Biochemist: Which surface of this Periweissella acyl carrier protein does the nanobody cover? Here are the sequences, each numbered sequentially rather than by an antibody scheme.

Target: MTKQDIYNTISASIMEQFNLSADKIKPELNFLNDIDADSIDFVELVLDLEDHFDVEIPDEDAEKLVTLQNTVDYIADKKGITA

Starting nanobody: QVQLVESGGGLVQVGGSLRLSCVVSGSTSSFIGEGWYRQAPGKRREMVADILFRSLTNYAGSVKGRFTISRDNAKKTSYLQMNNVKPEDTGVYYCRLVSRDNYWGQGTQVTVSS

The two are predicted to dock like this:
């Protein structure tokens, strides 16, 4: 599994959950400002990430998941993936 | 064990104001969001106001400009300030702490009368 694999997986999840077109997907996509999401939407995203990647994401770490790239980097770090 | 207790409900006249409080007991300093929800008789529970990560507020369209959600971190208390209330605001109001484990209060009744 590479960072690109992680990026592609998260991108697919976000497009499905928030009904976004592929042209909205970019590393700097901001989950708080660029997506009309409330607290429940964000919990569902976190739980989906945990399920897809078999990781645990404490609530305190959820604040770090601000952009698509931040989220990719977080998952990669949790799984020990450097490239 | 996290517990949520609402207070401040009651009878309020149309155009009036009411402030609801939700005290969170138990040991948590981290959560994804806090919210206020309401349920009118015969209707589904709906979100009224939400704070994502203690900073980003969201409101139902029907309450924008009239209701304000806020938090006093020192008191572990969430507030819903209800101004210029309308008959459609009548219902049971629930606070919610949104985390990996969702927590709900037992509800407080708000009744708007003419």
């Amino acid at each position: 599994m590479t960072k690109q694999d992680i990026y592609n997986t998260i991108s697919a999840s976000i497009m499905e959950q928030f009904n976004l077109s592929a042209d909205k997907i970019k590393p700097e996509l901001n989950f708080l400002n660029d997506i009309d999401a409330d607290s429940i939407d964000f919990v569902e995203l976190v739980l989906d990430l945990e399920d897809h990647f078999d990781v645990e994401i404490p609530d305190e770490d959820a604040e770090k998941l601000v952009t698509l790239q931040n989220t990719v980097d977080y998952i990669a770090d949790k799984k020990g993936i450097t490239a | 064990q996290v517990q949520l207790v609402e207070s401040g409900g009651g009878l309020v006249q149309v155009g009036g104001s009411l402030r609801l409080s939700c005290v969170v007991s138990g040991s948590t300093s981290s959560f994804i969001g806090e919210g206020w929800y309401r349920q009118a008789p015969g209707k589904r529970r709906e979100m009224v106001a939400d704070i994502l990560f203690r900073s980003l507020t969201n409101y139902a369209g029907s309450v924008k400009g009239r209701f304000t959600i806020s938090r006093d971190n020192a008191k572990k208390t969430s507030y819903l300030q209800m101004n210029n209330v309308k008959p459609e605001d009548t219902g049971v109001y629930y606070c919610r702490l949104v985390s990996r484990d969702n927590y709900w209060g037992q509800g407080t009744q708000v009744t708007v009368s003419s």

Structural biologist: A helical face and adjoining loop, where hydrophobic side chains lie among acidic ones. Every structure and binding change here is a computational prediction, not a measurement.

Biochemist: The starting nanobody has no reliable pose, so its contacts are unknown. Is it predicted to be weaker or stronger with I32F+V98L, in CDR1 and CDR3?

Structural biologist: Neither. The pose stays uncertain, and we keep the starting sequence.

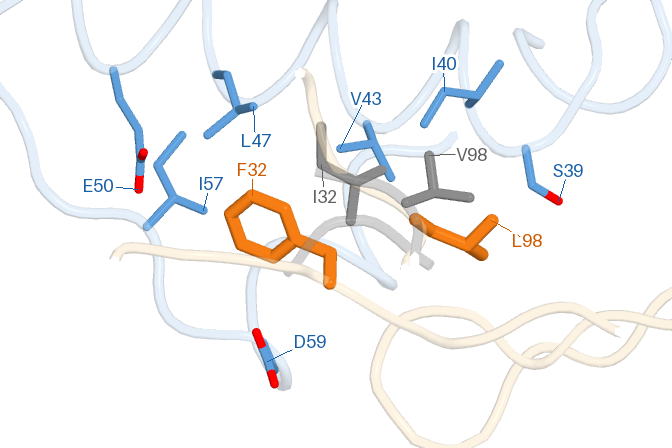
I32F+V98L near target I40, V43 and L47, with old side chains gray, new ones orange and target residues blue. The close-ups each come from a single predicted structure, whose polar contacts are dashed; a bond that most other predictions lack is treated as absent in the text.

Biochemist: Is S99L+R100A, in CDR3, predicted to bind worse than the start?

Structural biologist: Yes, worse. Losing a positive charge may hurt against an acidic target, but there is no trustworthy pose to support that.

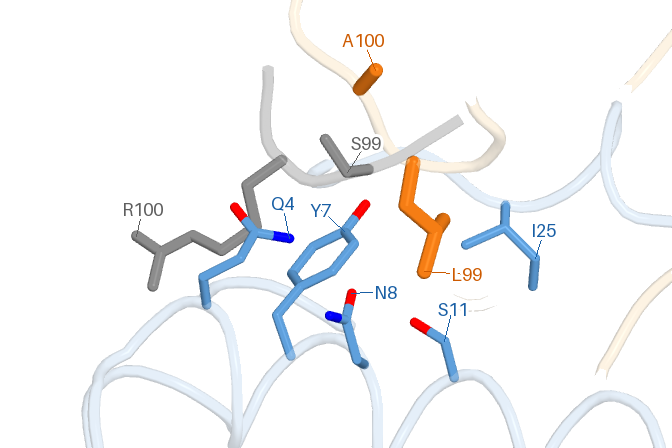
S99L+R100A with target Q4, Y7 and N8.

Biochemist: If I32L+V98F were built, would it be expected to beat the start?

Structural biologist: Probably not; it would fall short. Its placement is also too uncertain to say why.

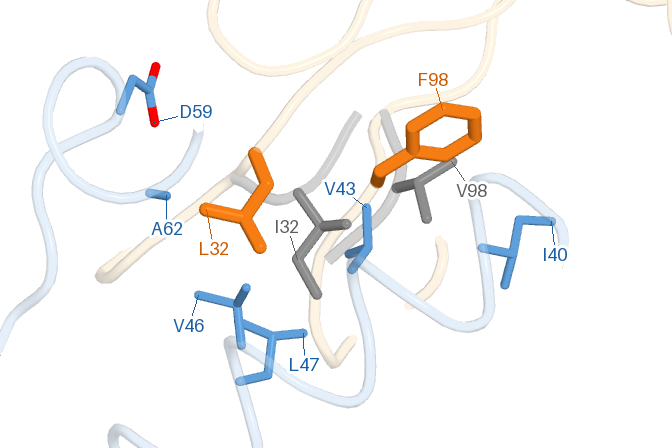
I32L+V98F with target I40, V43 and L47.

Biochemist: What about G33L+E34M, in CDR1 of the same unplaced binder: weaker or stronger?

Structural biologist: Stronger in the model, and it becomes the current lead. A pose emerges with binder L33 against target S39, I40 and V43, while M34 makes no lasting contact. Leucine plausibly supplies a hydrophobic foothold, though removing the glutamate's charge could also help.

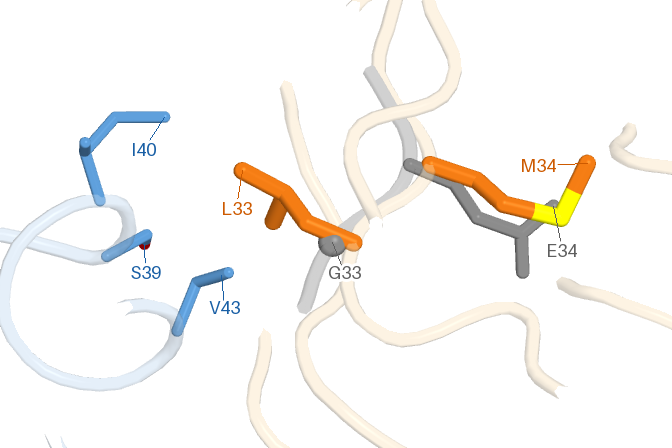
G33L+E34M with target S39, I40 and V43.

Biochemist: In CDR1, S30 hydrogen-bonds to target D59, and F31 grazes it. Is S30P+F31W worse than the current lead?

Structural biologist: Yes, far worse by prediction, and the pose becomes unreliable. Proline cannot donate a hydrogen bond and tryptophan may crowd the loop; either could be responsible.

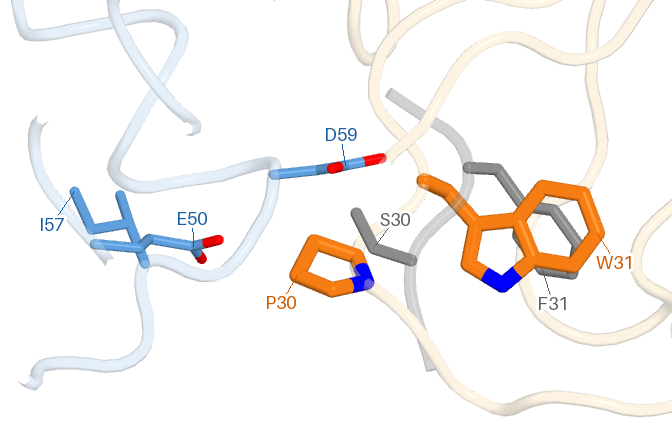
S30P+F31W with target E50, I57 and D59.

Biochemist: S30N+R54V changes that serine again, plus a CDR2 arginine that rests on target E60 and bonds to E63 through its backbone. Would it beat the current lead?

Structural biologist: Most likely, yes, and this mutant takes over. N30 hydrogen-bonds to target E50, and the binder's F31 backbone gains a bond to D59. V54 keeps the E63 bond and lies against D59 and E60. The loops may seat better, but I can't credit either substitution alone.

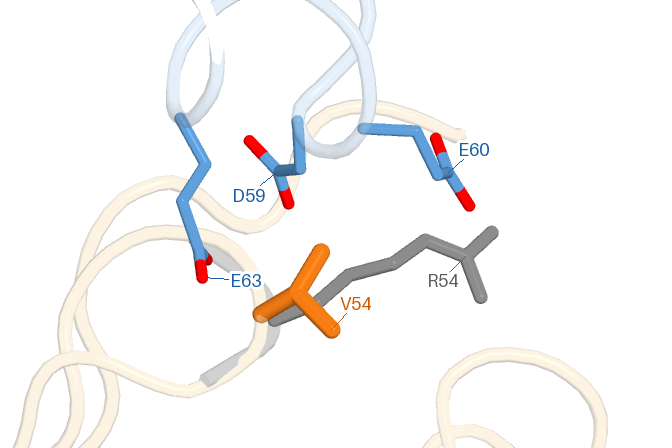
R54V with target D59, E60 and E63.

Biochemist: Binder I32 now sits against target V43 and L47. Weaker or stronger with I32R?

Structural biologist: Stronger, the model says, so it is the new lead. R32 still touches V43, adds salt bridges to E50 and D59, and hydrogen-bonds to the I57 backbone, while its own backbone bonds to D59. Arginine seems to suit this boundary, with its stem on hydrophobic surface and its tip among acids. Binder N30 also gains a bond to D59's backbone and F53 reaches target F42, though L33 leaves V43.

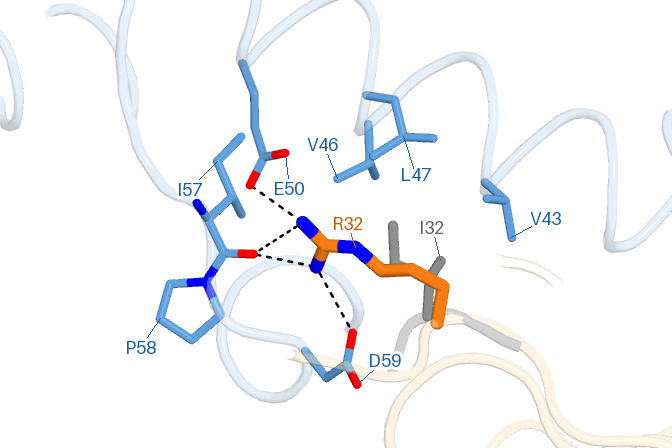
I32R with target V43, E50, I57 and D59.

Biochemist: F53, in CDR2, nestles among target F42, V46, D59, A62 and E63. Is F53R worse than the current lead?

Structural biologist: Yes, it is predicted to be far worse, with no dependable pose. Despite the nearby acids, this spot apparently wants a ring against its hydrophobic floor.

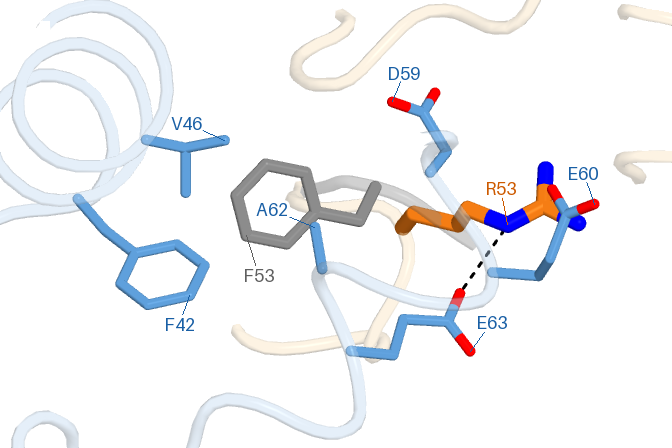
F53R with target F42, V46, A62 and E63.

Biochemist: F53N+R96I replaces that ring and a CDR3 arginine that just brushes target I40. Would it be expected to beat the current lead?

Structural biologist: Probably not; it would fall short. N53 touches target D59 and E60 and bonds to E60's backbone, but abandons F42, V46 and A62. I96 makes no stable contact, and CDR1's bonds rearrange. Lost hydrophobic contact is the likely cost, though the substitutions aren't separated.

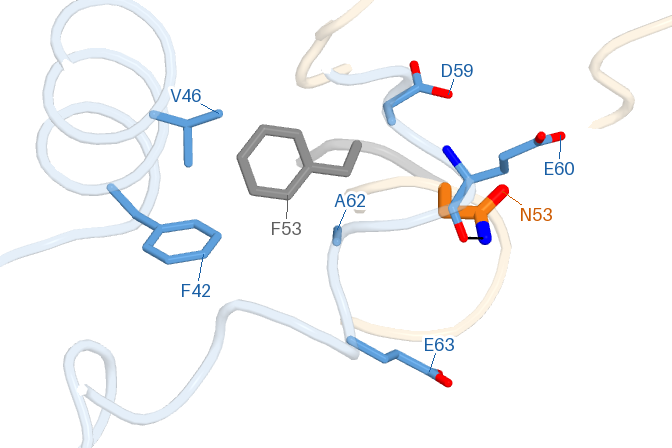
F53N with target F42, V46, D59 and E60.

Biochemist: R32 bridges to target E50 and D59, and L33 rests on S39. Weaker or stronger with the reversions R32I+L33G?

Structural biologist: Much weaker in the prediction. I32 returns to target V43 and L47 without the salt bridges, G33 has no steady contact, and N30 leaves P58 and D59. Hydrophobic contacts gained elsewhere evidently don't compensate. That fits the earlier benefit of R32, although the leucine may matter too.

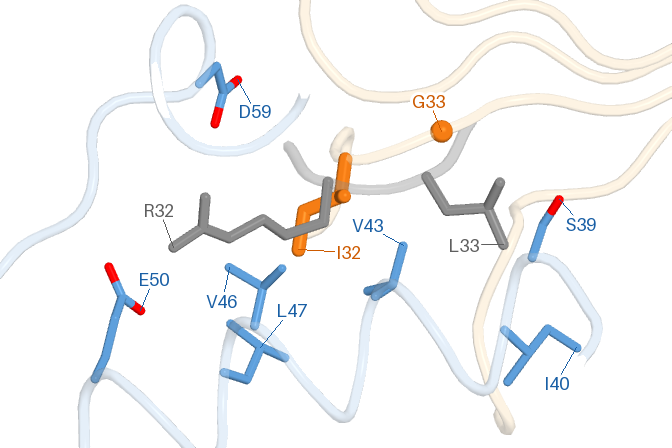
R32I+L33G with target S39, V43, E50 and D59.

Biochemist: V54 lies on target D59 and E60 with a backbone bond to E63, and R96 skims I40. Is V54A+R96G worse than the current lead?

Structural biologist: No, it is modelled as about equivalent, so the lead stays. A54 keeps valine's contacts, while G96 holds none. Position 54 seems to work largely through its backbone, and R96 looks dispensable.

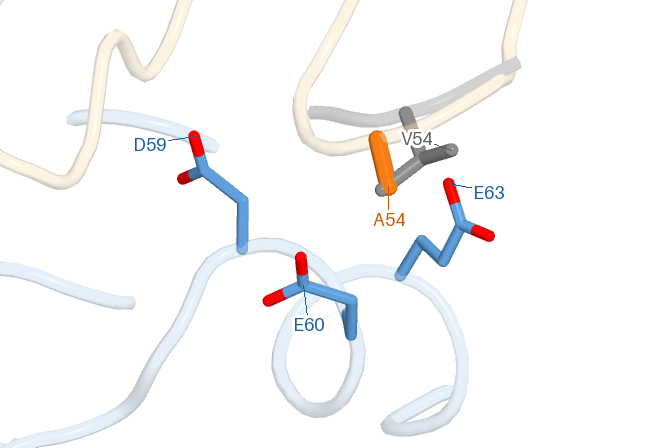
V54A with target D59, E60 and E63.

Biochemist: Binder L52 touches target S39 and F42, beside F53 in its hydrophobic patch. Would L52M+F53I beat the current lead?

Structural biologist: Probably not; it is predicted to fall far short, and its pose is uncertain. Both replacements are hydrophobic, so shape probably matters too. Branched isoleucine may not cover what the flat ring does, but methionine could share the blame.

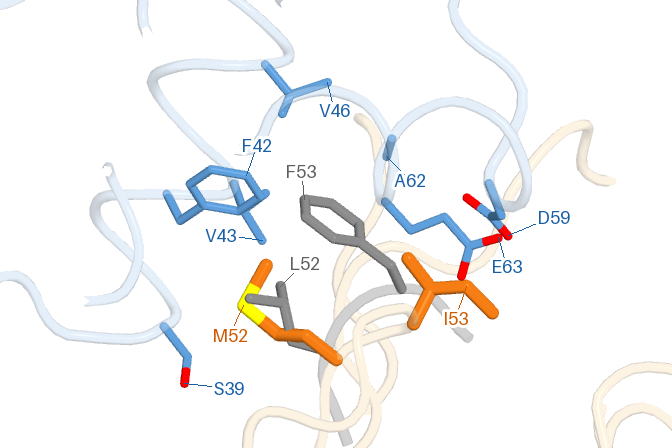
L52M+F53I with target S39, F42 and V46.

Biochemist: Both L33 and L52 touch target S39, and L52 also meets F42. Weaker or stronger with L33V+L52R?

Structural biologist: Far weaker, as computed. V33 touches S39 and V43, R52 still meets S39 and F42, and N30 loses its bond to D59's backbone. These contacts hardly explain so large a drop. Perhaps the arginine's charge is partly buried without a partner.

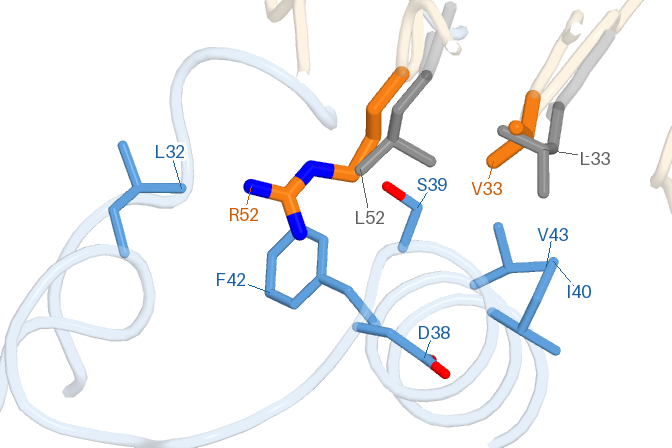
L33V+L52R with target S39, F42 and V43.

Biochemist: N30 lies along target P58 and D59, bonding to the latter's backbone, and L56 in CDR2 touches E63. Is N30R+L56I worse than the current lead?

Structural biologist: No, the prediction is about even, and the lead is unchanged. R30 gains a salt bridge to target E50, and I56 keeps the E63 contact. However, D59 loses its bond to the binder's F31 backbone and its salt bridge to framework R71. Gains and losses may cancel.

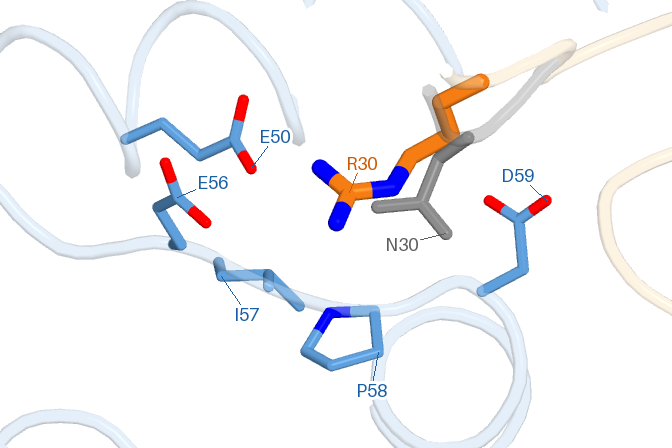
N30R with target E50, P58 and D59.

Biochemist: N30S+R32F changes that same asparagine and the arginine bridging target E50 and D59. Would it beat the current lead?

Structural biologist: Probably not; the model puts it far behind. S30 bonds to target E56 and the D59 backbone, but F32 only grazes D59. Binder F31 moves onto F42, V43 and V46, while F53 loses V46. I suspect mainly the loss of arginine's polar network, though the serine isn't tested alone.

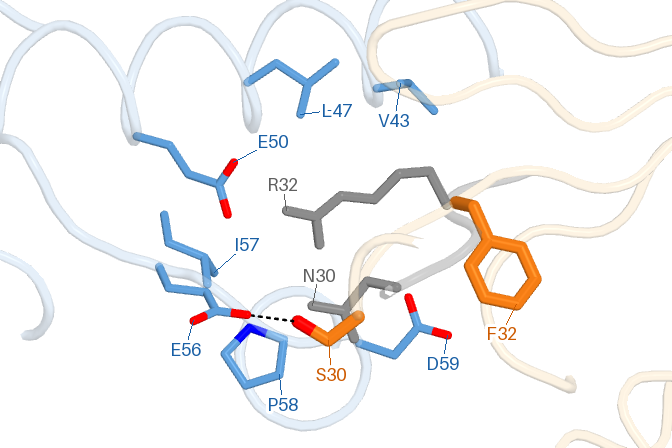
N30S+R32F with target V43, E50, E56 and D59.

Biochemist: L33 rests on target S39, and S55 in CDR2 bonds to E63 through both backbone and side chain. Weaker or stronger with L33D+S55D?

Structural biologist: Much weaker by prediction, and the pose shifts. D33 scarcely reaches target V43, D55 keeps only the backbone bond, and N30 leaves P58 and D59. The acidic surface probably repels the added carboxylates, and aspartate is a poor stand-in for leucine's hydrophobic bulk.

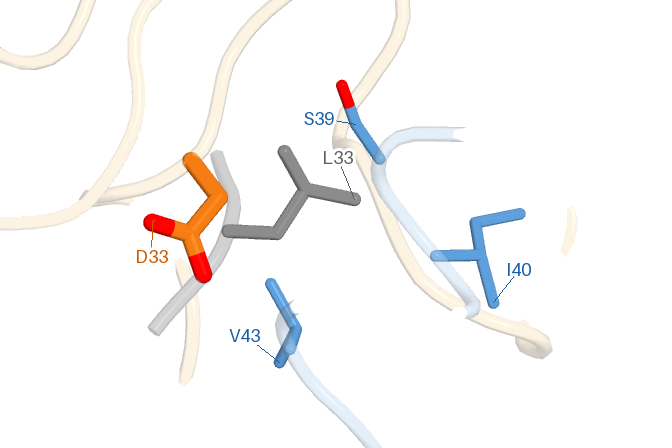
L33D with target S39, I40 and V43.

Biochemist: Which design comes out best overall?

Structural biologist: The one carrying S30N+I32R+G33L+E34M+R54V. It is predicted to bind far better than the start, with moderate confidence in the interface.

Final nanobody: QVQLVESGGGLVQVGGSLRLSCVVSGSTSNFRLMGWYRQAPGKRREMVADILFVSLTNYAGSVKGRFTISRDNAKKTSYLQMNNVKPEDTGVYYCRLVSRDNYWGQGTQVTVSS

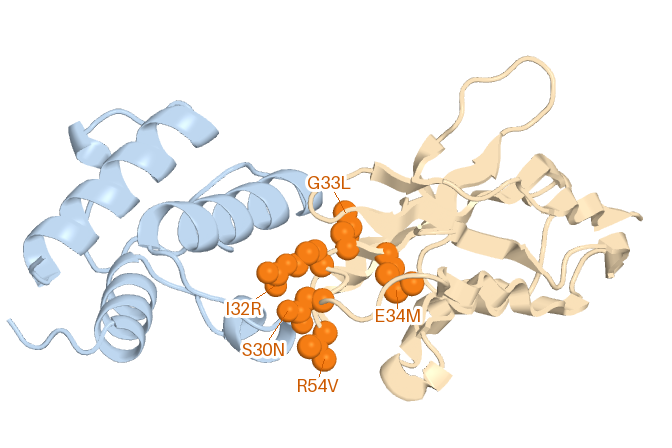
The final complex, with the target pale blue, the binder pale orange and side chains that differ from the start as orange spheres.

Biochemist: So what does this target want from a binder?

Structural biologist: The predictions favor hydrophobic contact on the helical face, ringed by partners for the acids. The clearest preferences are arginine at binder position 32, reaching across target V43 to E50 and D59, and phenylalanine at 53, over F42, V46 and A62. Leucines at 33 and 52, beside target S39, look worth keeping, though both change only in paired substitutions.

Around that core, binder N30 and the F31 backbone bond to target D59, while S55 and the backbone of 54 hold E63. Binder D50 and N58 bond to S39, R71 pairs with D59, and R100 pairs with E50 and D51. Positions 54, 56 and 96 appear more forgiving, as does 30 toward arginine.

The predictions argue against adding acids at 33 and 55, giving up R32, or replacing the ring at 53. Positive charge seems to pay only where it reaches a carboxylate without displacing a hydrophobic contact the interface depends on.